User: A lysine in one of the target's loops sits against a whole cluster of binder side chains. How do substitutions around this site fare? The target is a DUF2849 domain-containing protein from Alphaproteobacteria, and the design is an 89-residue minibinder.

Target sequence: MAKKLKGELFYLSANDLKTGEVVYYSNKSWSKNLKEARVIRREEIEEFERIAELNEKKCKIISPIFVELSDDGKIKKLRDIIRYKGITF

Starting binder: SMIDRRVAEILSIAKKGSEESKKKALHLIVRGLFGYAFQHEFDKADELYSKLELKVFKYLSSSILNTIYEVMSNVNKDKKEYEEILASQ

Folding the sequences together gives this model.
Amino acid sequence: MAKKLKGELFYLSANDLKTGEVVYYSNKSWSKNLKEARVIRREEIEEFERIAELNEKKCKIISPIFVELSDDGKIKKLRDIIRYKGITF
Amino acid sequence: SMIDRRVAEILSIAKKGSEESKKKALHLIVRGLFGYAFQHEFDKADELYSKLELKVFKYLSSSILNTIYEVMSNVNKDKKEYEEILASQ
């Protein structure tokens, strides 16, 4: 996952396992509120991959993915902006 | 059918018996159910659930089954909301 990432700033996105809703990692929890999302720097990606893996194993979330941000902290890609209910294949 | 192939794959994994395999089965079940629900293919979600109940649930732990029941409750909630939107047009 991190091997193909471009850019410097990210959110960690996933789907809530029970509701299927898009959630973003915040202060040691997952939030539907994008304003609460933790900004993750490129050098932190490996740490947050481990966090995502642990939360998957605890069956809290499914399909974690890093979402690239622009320099001003907004989601950069239109596809990530349009995402609805979050489980994608 | 695609649903029969999904059920067969999930059955094969669940029968392995380890907790890791049962959690993998859970993730595949959740992806299948929400995958159909997000596309408003609720009849396919119901068919998938019914076949999993008949063939797979006996190989799953109580905690995993309770999670699946909650997932399906949320699928049915999404169905009801969708039907209400259609009825209001």

Reply: All structures and binding effects here are computed, not measured. That lysine is target Lys18, which meets Thr67, Glu70, Val71 and Asn74 on binder helix 4. Binder helix 2 covers the same loop and a patch around target Cys59 and Ile62. Each step is compared with the reference, meaning the best design so far.

User: What does Phe34→Asp do in binder helix 2?

Reply: Phe34 lies against target Lys18, Thr19 and Gly20. The substitution is predicted to impair binding. No reliable pose emerges, but a short, charged side chain is probably a poor replacement for a ring covering the loop.

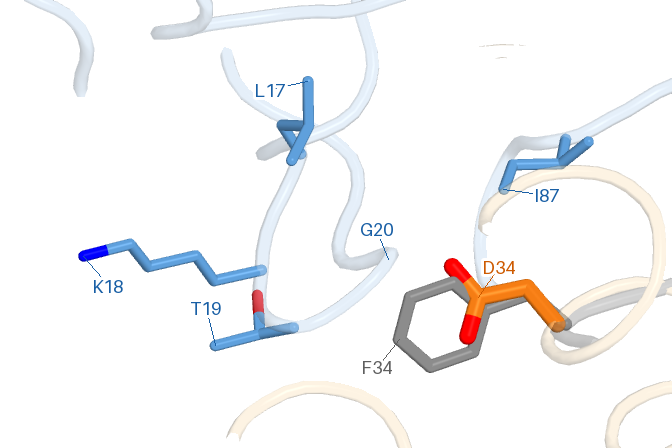
Phe34→Asp overlaid on the reference pose near target Lys18, Thr19 and Gly20, with the old side chain gray, the new one orange and target residues blue. Throughout, dashed lines are the polar contacts of just the one model drawn; the text counts only contacts that most of the models share.

User: And Phe34→Met with Val71→Trp?

Reply: Both original residues touch target Lys18, and replacing them is predicted to impair binding. The binder's placement is uncertain, and either the lost ring or the added bulk could be responsible.

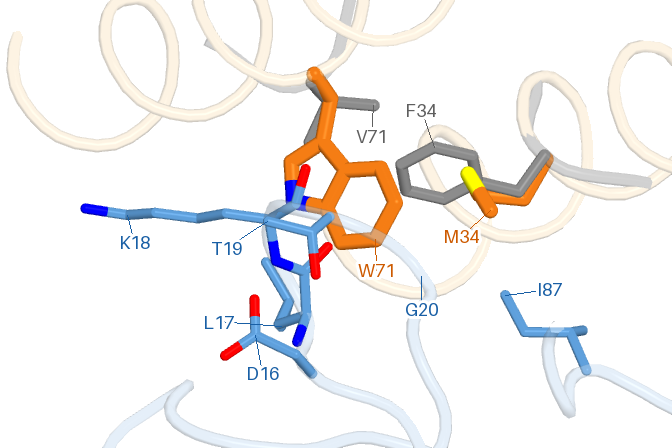
Phe34→Met and Val71→Trp overlaid on the reference pose, beside target Leu17 through Gly20.

User: What about Phe38→Glu, further along helix 2?

Reply: Phe38 rests on target Gly20 and Ile87. Glutamate is predicted to impair binding. Its contacts are unresolved, though a charge may be costly against that nonpolar surface.

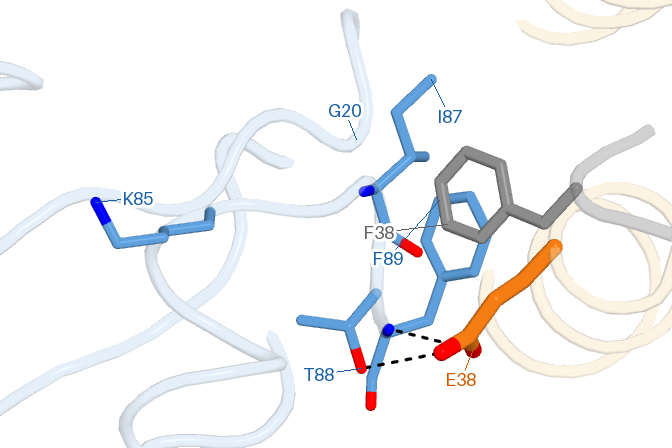
Phe38→Glu near target Gly20, Ile87 and Phe89.

User: Suppose Phe38→Tyr comes with Asn74→Tyr?

Reply: Besides Phe38, this step replaces an asparagine that touches target Thr19 and hydrogen-bonds to the Lys18 backbone. The pair is predicted to impair binding, with no dependable pose. Losing that bond is one possible cause.

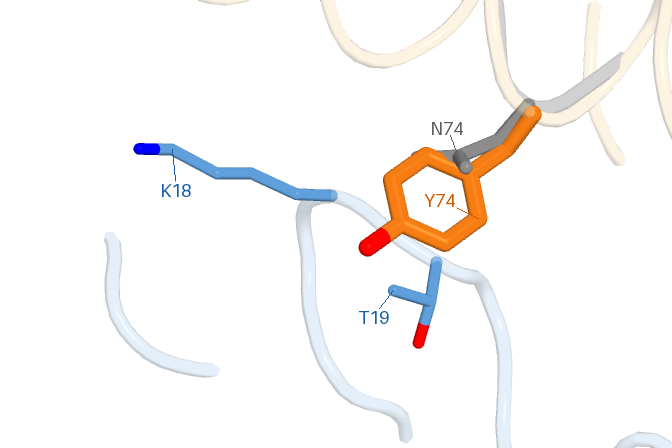
Asn74→Tyr overlaid on the reference pose, beside target Lys18 and Thr19.

User: How does His27→Arg fare on helix 2?

Reply: His27 only grazes target Leu17, Glu56, Cys59, Ile61 and Ile62. Arginine is predicted to improve binding greatly, and this variant becomes the reference. Arg27 settles against Glu56, Cys59 and Ile62. Its length probably closes a gap, while its positive charge suits the nearby glutamate.

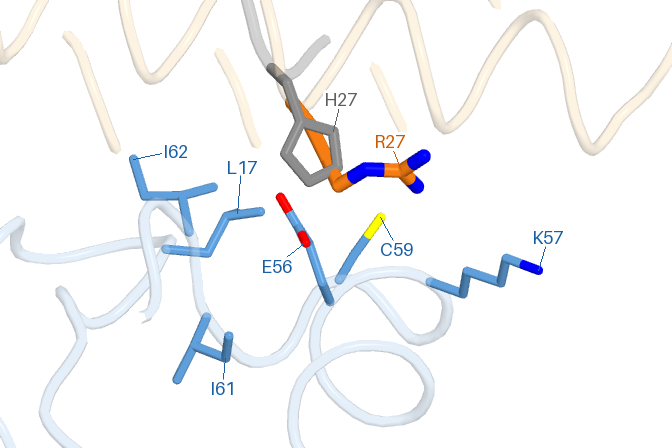
His27→Arg among target Glu56, Cys59 and Ile62.

User: What happens with Arg31→Leu and Glu70→Gln?

Reply: In this reference, binder Arg31 touches target Phe89, and Glu70 forms a salt bridge with target Lys18. Together the substitutions are predicted to impair binding severely. The binder cannot be placed reliably. Glutamine lacks the charge for a salt bridge, but its share of the effect is unknown.

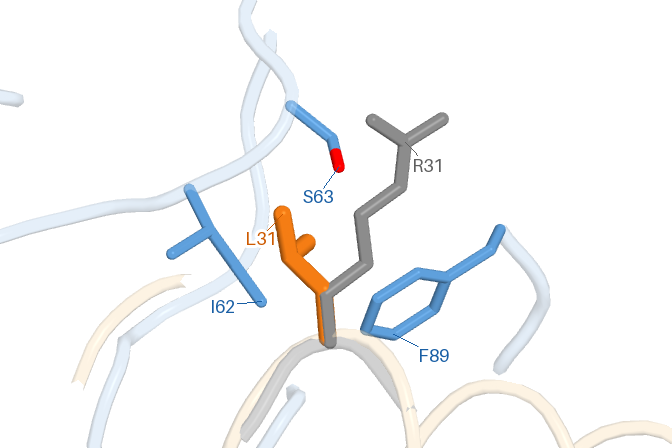
Arg31→Leu overlaid on the reference pose, near target Ile62, Ser63 and Phe89.

User: And Val30→Ile?

Reply: Val30, on helix 2, sits against target Leu17. Though it adds just one carbon, isoleucine is predicted to impair binding sharply. The space may be too tight, but there is no trustworthy pose to confirm that.

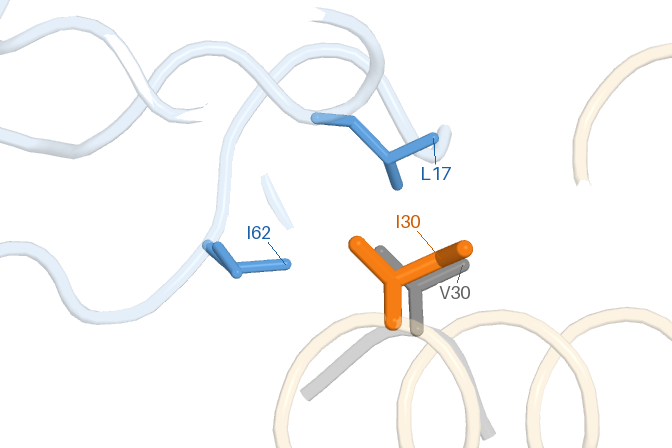
Val30→Ile beside target Leu17 and Ile62.

User: What does Phe34→Met do alone?

Reply: Phe34 now touches target Phe89 as well as Lys18 through Gly20. This step is predicted to impair binding strongly. Methionine keeps the loop contacts but misses Phe89, while binder Arg27 loses target Ile62 and binder Phe38 loses target Ile87. The rigid ring may help seat the whole helix.

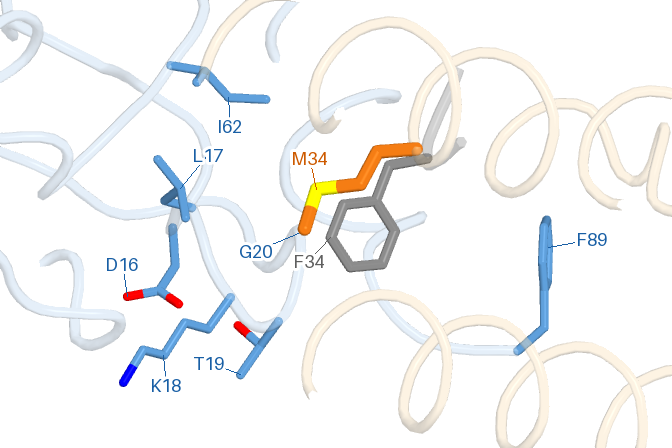
Phe34→Met with target Lys18, Thr19, Gly20 and Phe89.

User: What about Asp78→Arg on helix 4?

Reply: Asp78 has no consistent contact with the target. The substitution is predicted to improve binding and joins Arg27 in the reference. Arg78 only brushes target Thr19 and Glu21, and binder Arg31 regains a hydrogen bond to target Ser63, although binder Phe38 loses target Ile87. Trading a negative charge for a positive one near Glu21 plausibly helps.

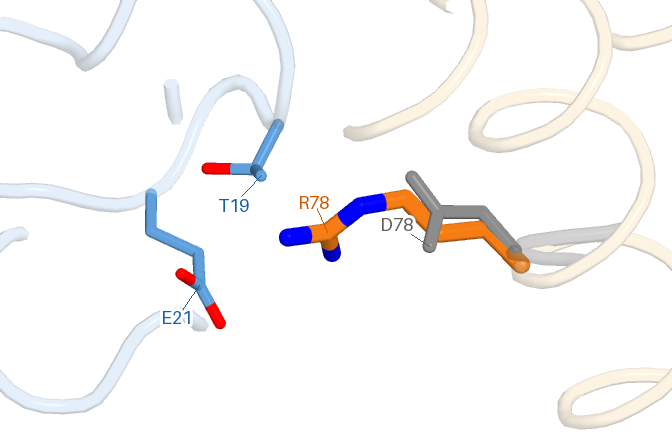
Asp78→Arg near target Thr19 and Glu21.

User: How about Leu26→Lys with Arg27→Pro?

Reply: Both original residues touch target Cys59. Arg27 also meets target Ile62 and Glu56, hydrogen-bonding to the latter's backbone. The combination is predicted to impair binding heavily and leaves the pose undetermined. Proline may distort helix 2 as well as removing arginine's reach, and lysine puts a charge at a nonpolar contact.

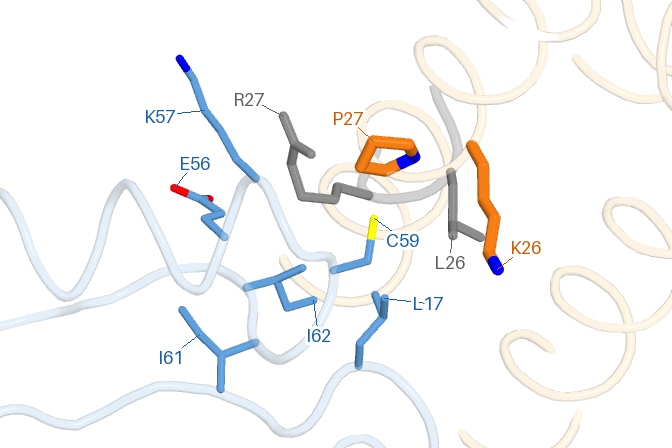
Leu26→Lys and Arg27→Pro near target Glu56, Cys59 and Ile62.

User: And Phe34→Arg?

Reply: Giving up the ring's contacts with the target loop and Phe89 for an arginine is predicted to impair binding greatly. No clear arrangement results. A flexible, charged chain probably covers this surface poorly, especially near the positive Lys18.

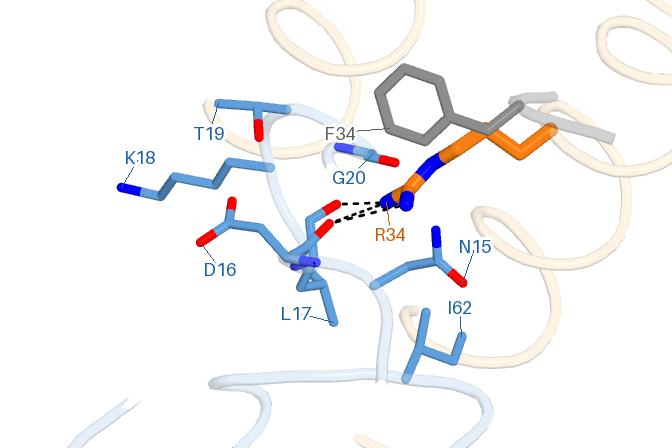
Phe34→Arg beside target Asn15 through Gly20.

User: What comes of Leu26→Lys with Val30→Leu?

Reply: Leu26 contacts target Cys59, and Val30 contacts target Leu17. This pair is predicted to impair binding severely, again without a settled pose. Crowding at position 30 would fit the isoleucine result, but the lysine could also contribute.

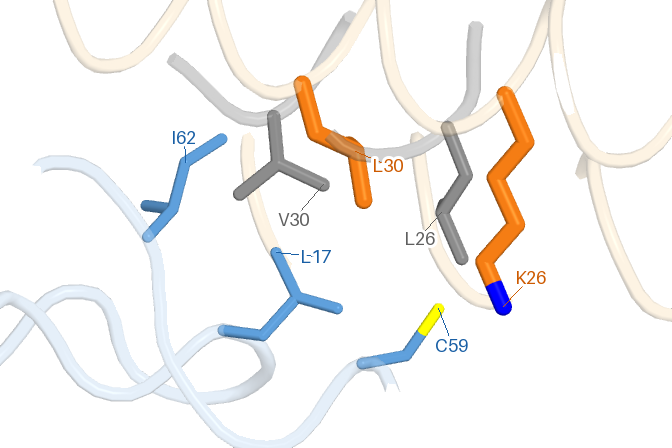
Leu26→Lys and Val30→Leu with target Leu17, Cys59 and Ile62.

User: What about Phe34→Trp?

Reply: Phe34 still spans target Lys18 through Gly20 and Phe89. Tryptophan is predicted to leave binding about the same, so the reference keeps phenylalanine. Trp34 hydrogen-bonds to the target's Leu17 backbone and touches Thr19, Gly20 and Ile62. Binder Phe38 and Val71 pick up target Asn15 and Leu17, respectively, but binder Arg27 lets go of Glu56 and Ile62. The gains and losses seem to cancel.

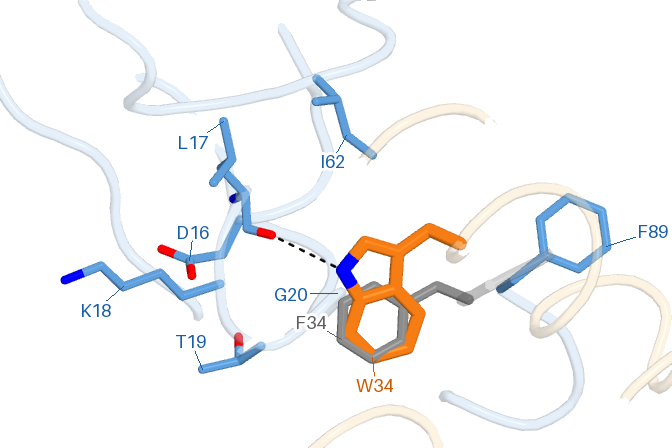
Phe34→Trp with target Leu17 through Gly20 and Ile62.

User: How does Asn74→Glu fare?

Reply: Asn74 bonds to the backbone of target Lys18 and touches Thr19. Glutamate here is predicted to impair binding. It keeps the Thr19 contact but loses the bond, probably because a carboxylate cannot donate a hydrogen bond as an amide can. The bond from binder Arg31 to target Ser63 also disappears.

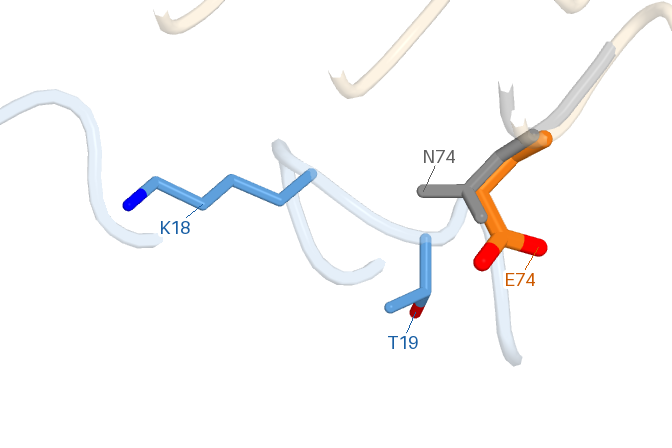
Asn74→Glu beside target Lys18 and Thr19.

User: And Phe34→Ile?

Reply: Replacing the ring that lies across target Lys18 through Gly20 and Phe89 is predicted to impair binding sharply. Isoleucine reaches only Gly20, and binder Arg31 again loses target Ser63. Taken with the methionine and tryptophan results, this suggests that a broad aromatic face matters more than hydrophobicity alone.

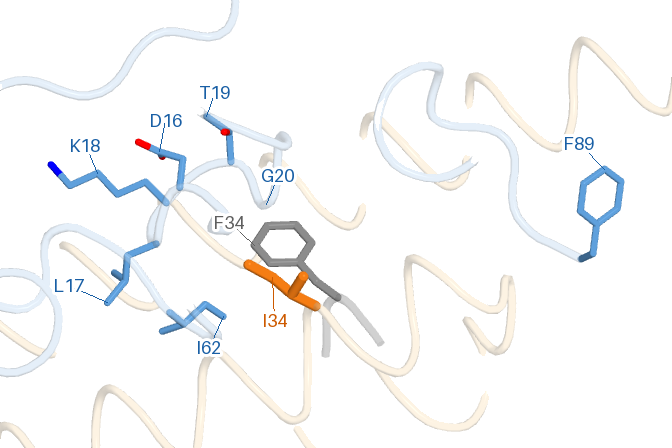
Phe34→Ile near target Lys18, Thr19, Gly20 and Phe89.

User: What do Arg31→Ile and Ile85→Tyr do together?

Reply: Arg31 hydrogen-bonds to target Ser63, while Ile85, on helix 4, makes no lasting target contact. The step is predicted to improve binding, and both substitutions enter the reference. Ile31 rests against target Ile62, Tyr85 stays off the interface, and binder Phe34 and Phe38 lose target Phe89. The new nonpolar contact is a plausible cause, but neither substitution is tested alone. The earlier Arg31→Leu variant may differ because of leucine's shape or the accompanying Glu70→Gln.

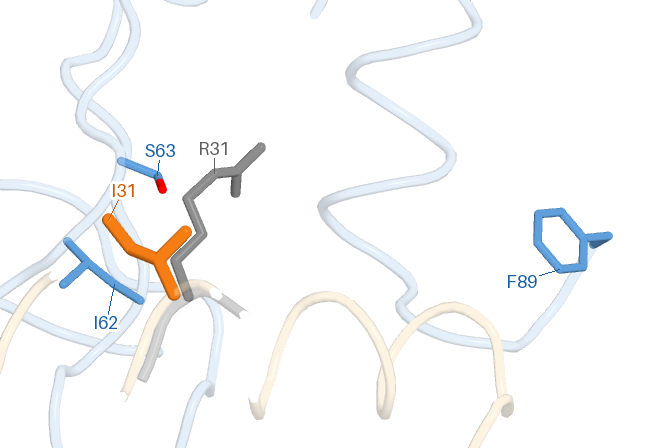
Arg31→Ile with target Ile62, Ser63 and Phe89.

User: What about Glu53→Lys with Ser73→Glu?

Reply: Neither Glu53 on binder helix 3 nor Ser73 on helix 4 consistently touches the target. Binding is predicted to stay essentially unchanged, and the reference stands. The new side chains also remain off the interface, which probably explains it.

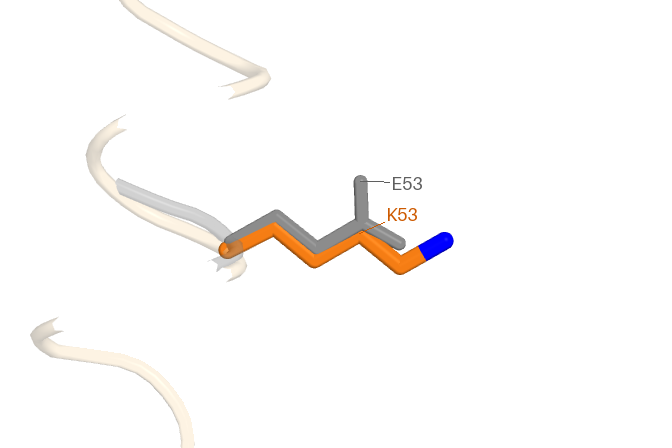
Glu53→Lys, with no target residue close enough to be drawn.

User: And Glu70→Tyr with Asn74→Lys?

Reply: Glu70 pairs with the charge of target Lys18, and Asn74 bonds to its backbone. Changing both is predicted to impair binding greatly. The new contacts cannot be assigned, but removing an acid and adding a positive charge beside that lysine is likely unfavorable.

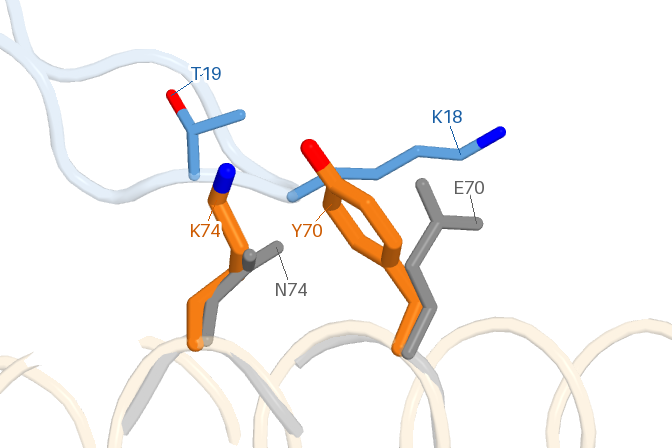
Glu70→Tyr and Asn74→Lys overlaid on the reference pose, beside target Lys18 and Thr19.

User: Which design ranks highest overall?

Reply: The one carrying His27→Arg, Arg31→Ile, Asp78→Arg and Ile85→Tyr is predicted to bind far better than the start. Its interface is modelled with confidence, and there Arg78 hydrogen-bonds to the backbone of target Thr19.

Its sequence: SMIDRRVAEILSIAKKGSEESKKKALRLIVIGLFGYAFQHEFDKADELYSKLELKVFKYLSSSILNTIYEVMSNVNKRKKEYEEYLASQ

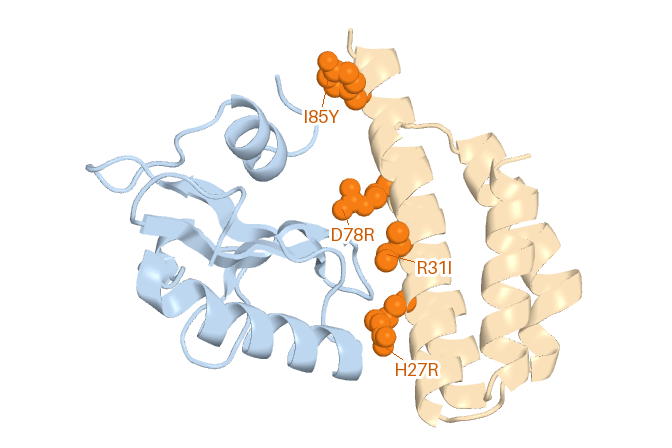
The whole final complex, with the target pale blue, the binder pale orange and side chains that differ from the start as orange spheres.

User: So what does this target want from a binder?

Reply: The predictions favor an aromatic ring at binder position 34, across target Lys18 through Gly20, with Phe38 beside it. Around Lys18, they favor keeping an acid at binder position 70 and a hydrogen-bond donor at 74, alongside Thr67 and Val71, although position 70 is never changed alone. Arginine suits binder positions 27 and 78, near target Glu56 and Glu21. The best design also sets nonpolar Leu26, Val30 and Ile31 against target Cys59, Leu17 and Ile62, respectively, though the evidence for 26 and 31 comes from paired substitutions.

The predictions disfavor charged or non-aromatic residues at binder position 34, acids at 38 or 74, and extra bulk at 30. Paired steps also caution against lysine at 26, proline at 27 and giving up the salt bridge to target Lys18.